User: The target is a helix-turn-helix transcriptional regulator from Bacillota: MYENMKALMGAKGISIETLAKLLGLHRDTVTNKLNGESEFTYGQAELIQEVLFPEYNIRYLFRRTQSA
The starting nanobody is: QVQLVESGGGLVQAGGSLRLSCTASGRVSEILLVAWFRQAPGKERDRVSAILLDIDQTWYHDSVKGRFTISRDNAKNTVYLQMNSLKPEDTAVYYCAARLVGGSPQEGRRYYWGQGTQVTVSS
Where do they meet?

Advisor: The nanobody covers a largely hydrophobic patch, including the target's helical L22, L47, V51 and L52, flanked by its charged K21 and E50. All three CDRs take part, as does framework R47. Numbering runs sequentially along each chain, not by an antibody scheme. Every structure and effect described here is computed, not measured.

User: What does the nanobody mutation pair D54T/R110V do?

Advisor: It is predicted to diminish binding. D54 in CDR2 starts with a hydrogen bond to target T18, while R110 in CDR3 lies against target L47 and forms a salt bridge with E50. Valine cannot keep that bridge, but the variant has no reliable pose, so the cause is uncertain. The start remains the incumbent, the best design so far.

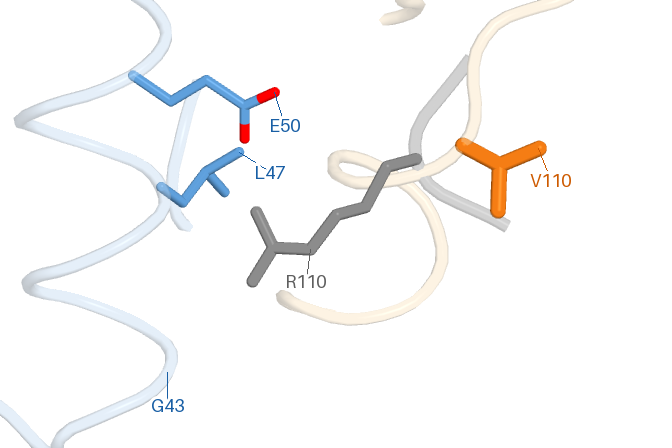
R110V near target L47 and E50, with the old side chain gray, the new one orange and target residues blue. Here and below, any dashes link polar atoms that lie close in one sampled model; the text counts only contacts that most of the models share.

User: And L32N/W59Y?

Advisor: A large predicted loss, so neither is kept. L32 in CDR1 rests on target K21 and L22, and W59 in CDR2 on target L52 and P54. Polar asparagine may suit that greasy surface poorly, though no dependable pose emerges to confirm it.

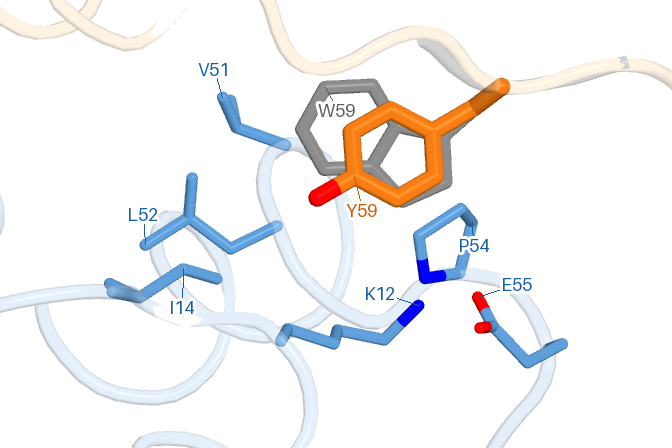
W59Y, laid onto the earlier design's pose, near target L52 and P54.

User: What about R99F?

Advisor: This is predicted to boost binding, and it becomes the incumbent. The CDR3 arginine touches target L47, whereas phenylalanine reaches both L47 and L22. An uncharged ring probably fits between these leucines better than a charged group does.

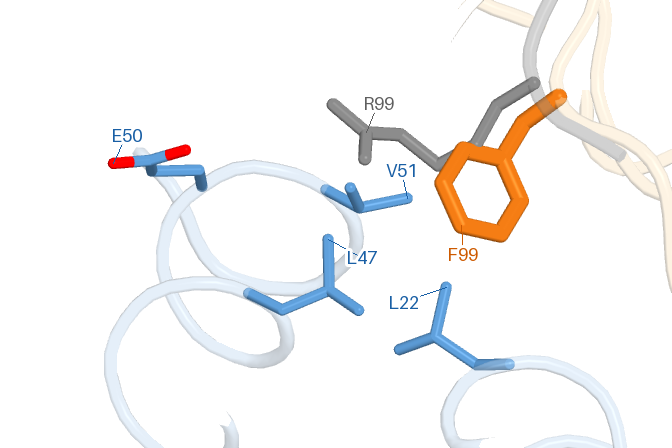
R99F beside target L22 and L47.

User: How does Y111L fare?

Advisor: It is a poorer predicted binder and is dropped. Y111 in CDR3 only grazes target V51, and leucine has no stable contact. Although new contacts appear elsewhere, F99 loses target L22, so the tyrosine may help position its neighbors.

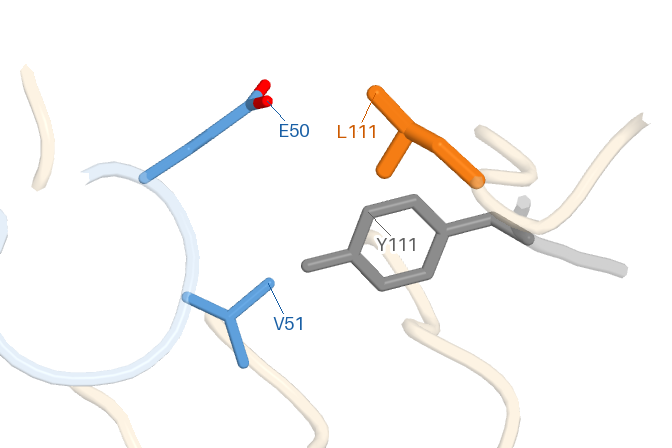
Y111L near target E50 and V51.

User: And W59Y alone?

Advisor: It is predicted to be tolerated, with no gain to displace the incumbent. Either aromatic residue covers target L52 and P54 and hydrogen-bonds to that leucine's backbone. This points to L32N as the earlier problem, although that round lacked F99.

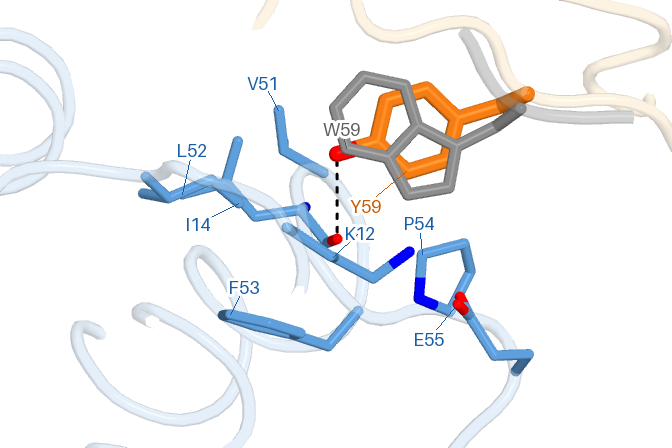
W59Y against target L52 and P54.

User: What comes of L32F/G103K?

Advisor: A predicted gain, and both carry forward. Phenylalanine keeps the leucine's contacts with target K21 and L22 and adds T18, V51 and L52. The pose shifts, bringing binder V101 onto target L22 and binder R109 into a hydrogen bond with the target's K21 backbone. CDR3 position 103 has no lasting contact either way, so the broad ring is the likelier cause, though it is not tested alone.

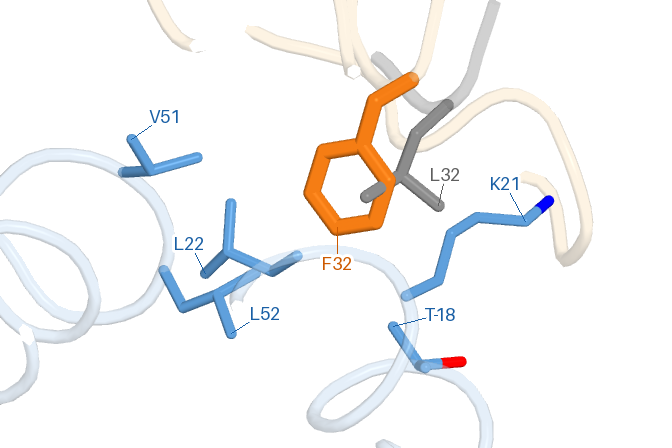
L32F among target T18, K21, L22, V51 and L52.

User: How about F32Y/V101R/R109L?

Advisor: This is predicted to be severely damaging, and the incumbent stays. The mutations add a hydroxyl to the ring in the hydrophobic patch, put a positive charge beside target K21, and remove the arginine that hydrogen-bonds to the target's K21 and L22 backbone. Any could hurt, and without a trustworthy pose they cannot be separated.

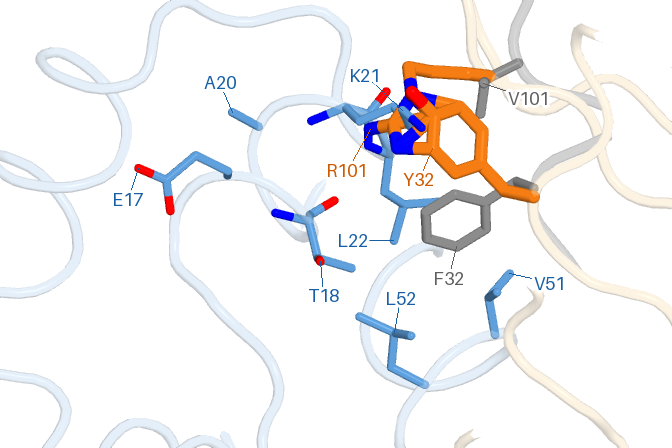
F32Y and V101R, laid onto the earlier design's pose, near target T18, K21 and L22.

User: What does D54S/I55L do in CDR2?

Advisor: It is predicted to diminish binding and is discarded. The aspartate's hydrogen bond to target T18 gives way to a faint touch from serine. Isoleucine skims target G13, and leucine merely skims G13, I14 and T18, which probably cannot repay the lost bond.

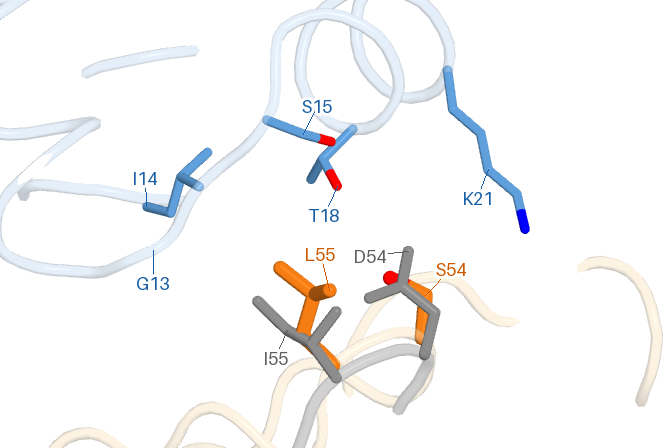
D54S and I55L near target G13, I14 and T18.

User: And L33Y/V101S?

Advisor: A much poorer predicted binder, so the incumbent holds. Tyrosine in CDR1 presses on target V51, which leucine only brushes, but serine gives up most of the valine's contact with target K21 and L22. The pose moves and F32 loses target V51 and L52. Added bulk at 33, lost hydrophobic contact at 101, or both could be responsible.

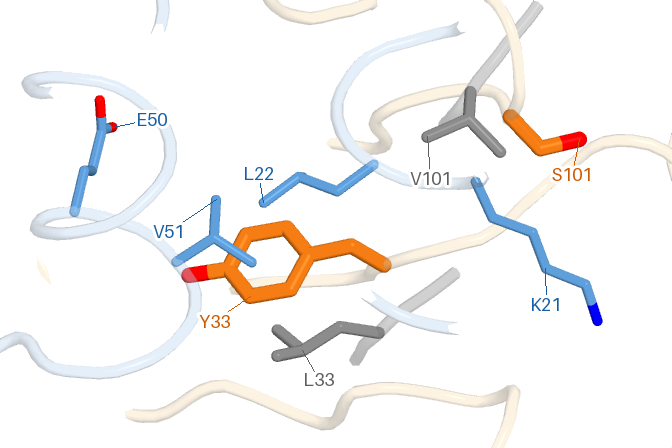
L33Y and V101S near target K21, L22 and V51.

User: What about F32L/L33M?

Advisor: The pair brings a large predicted loss and is not kept. Leucine at 32 retains only target K21 and L22, while methionine makes firmer contact with target V51. In the shifted pose, V101 leaves target L22 and R109 loses its hydrogen bonds to the target backbone. Extra contact at 33 apparently cannot replace the ring's reach.

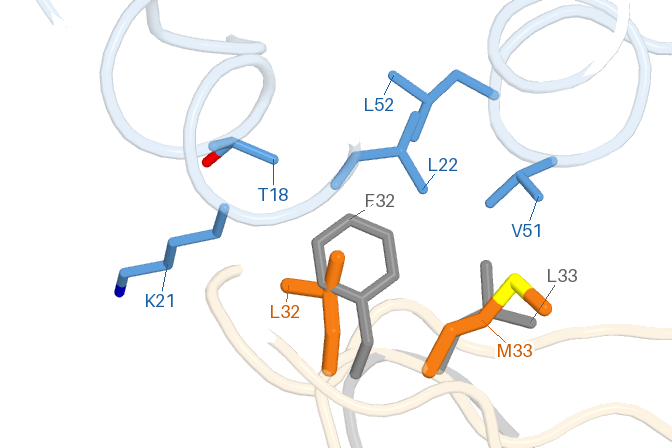
F32L and L33M near target K21, L22, V51 and L52.

User: And L33G by itself?

Advisor: It is predicted to diminish binding sharply, so L33 stays. Only a light touch on target V51 disappears directly, but binder R47 also loses target P54 and moves its hydrogen bond from the V51 backbone to that of E50. Since tyrosine and methionine also appear in poor variants, leucine may be the right size to support the surrounding interface.

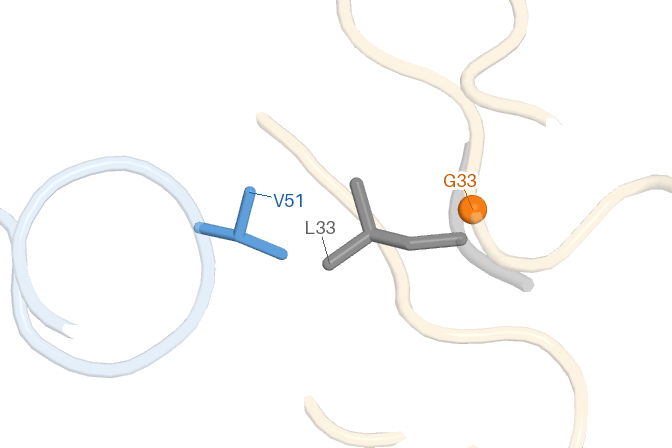
L33G near target V51.

User: How does L52I/T58V fare?

Advisor: It is predicted to be advantageous and becomes the incumbent. In CDR2, binder residue 52 trades firm contact with the target's L52 for glancing ones with its I14, T18 and L52, while binder I55 settles onto target I14. Position 58 has no steady contact before or after. The contacts explain this only partly; a subtle reshaping of the loop is possible.

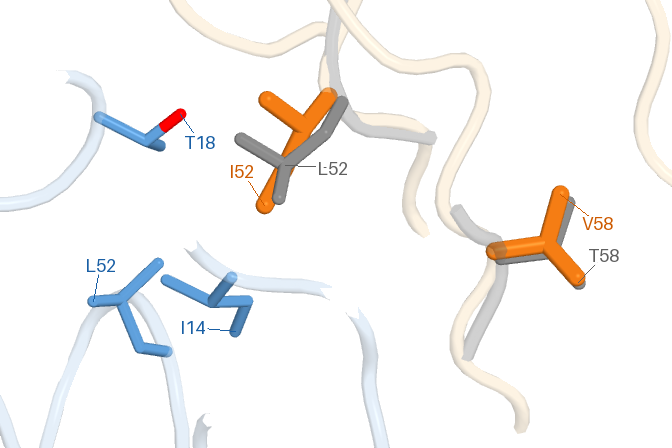
L52I and T58V near target I14, T18 and L52.

User: What about Q57S/S104T/G108P?

Advisor: These are predicted to boost binding, and all join the incumbent. Glutamine in CDR2 leans on target K12, whereas the shorter serine hydrogen-bonds to its backbone. In CDR3, T104 newly brushes target G24, and position 108 stays out of contact, though proline may stiffen the loop. Binder I52 gains packing on target I14 and P105 on target G24, while R109 loses its bond to target K21. No single mutation can take the credit.

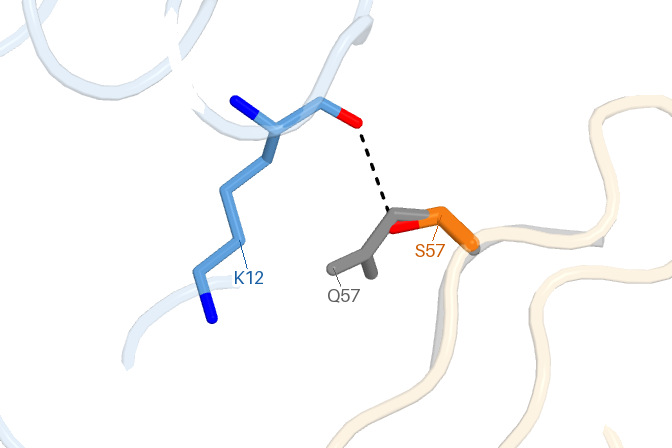
Q57S beside target K12.

User: And F32I/V101Y?

Advisor: A large predicted loss leaves the incumbent in place. Isoleucine keeps target K21 and L22 but misses T18, V51 and L52, and tyrosine at 101 holds only target K21. The salt bridge from binder D54 to target K21 and the S57 hydrogen bond also go. Isoleucine seems too small and tyrosine perhaps too bulky, but their effects are entangled.

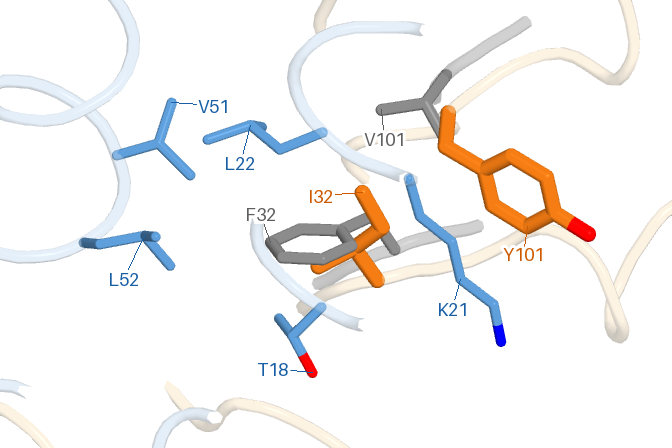
F32I and V101Y near target T18, K21, L22 and L52.

User: What comes of I52L/S57I?

Advisor: Predicted binding is essentially unchanged, as is the incumbent. Residue 52 moves from target I14 to T18. Isoleucine at 57 exchanges the serine's hydrogen bond for packing along target K12, G13 and I14, and the backbone of binder V58 bonds to K12 instead. With the D54 salt bridge also lost, gains and losses appear to cancel.

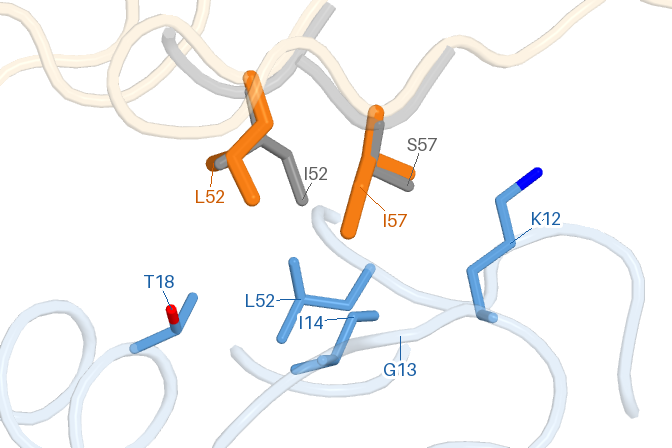
I52L and S57I near target K12, G13, I14 and T18.

User: How about I52A/S57T/F99L?

Advisor: That is a poorer predicted binder, and it is set aside. Threonine preserves the hydrogen bond to the target's K12 backbone, but alanine loses target I14, and leucine at 99 keeps only V51 of the target's L22, L47 and V51. Reduced hydrophobic coverage is the likely cause.

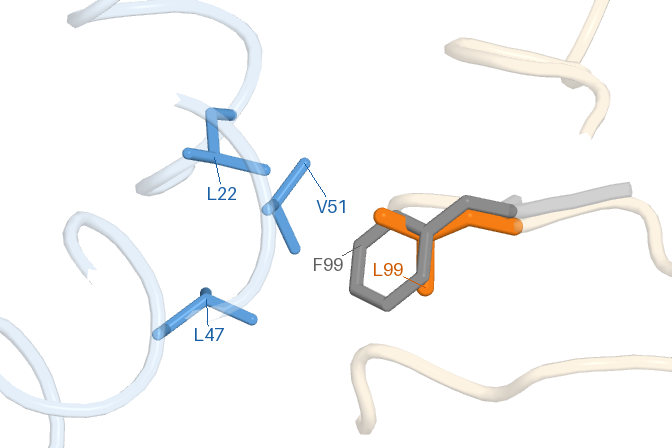
F99L near target L22, L47 and V51.

User: Which design is best overall?

Advisor: The incumbent carrying L32F/L52I/Q57S/T58V/R99F/G103K/S104T/G108P is a far better predicted binder than the start, with a confidently modelled interface.
Its sequence is: QVQLVESGGGLVQAGGSLRLSCTASGRVSEIFLVAWFRQAPGKERDRVSAIILDIDSVWYHDSVKGRFTISRDNAKNTVYLQMNSLKPEDTAVYYCAAFLVGKTPQEPRRYYWGQGTQVTVSS

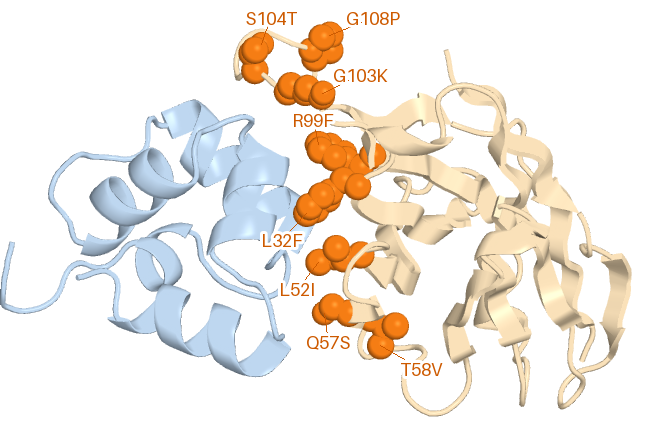
The final complex, with the target pale blue, the binder pale orange and side chains that differ from the start as orange spheres.

User: What does this target want from a binder?

Advisor: The predictions favor phenylalanines at binder positions 32 and 99, together covering target L22, L47, V51 and L52, with the compact V101 alongside on target K21 and L22. They also favor leucine at 33 and tyrosine at 111, despite little direct contact.

Around that core, the best model has binder D54 pairing with target K21, and binder R47, S57 and R109 hydrogen-bonding to the target backbone. Branched hydrophobic residues at 52 and 55 cover target I14. There is some latitude: tyrosine can replace tryptophan at 59, and leucine at 52 with isoleucine at 57 does about as well.

The predictions disfavor smaller or more polar residues at 32, shrinking 99, and replacing L33, D54 or V101, though most of that evidence comes from combined mutations.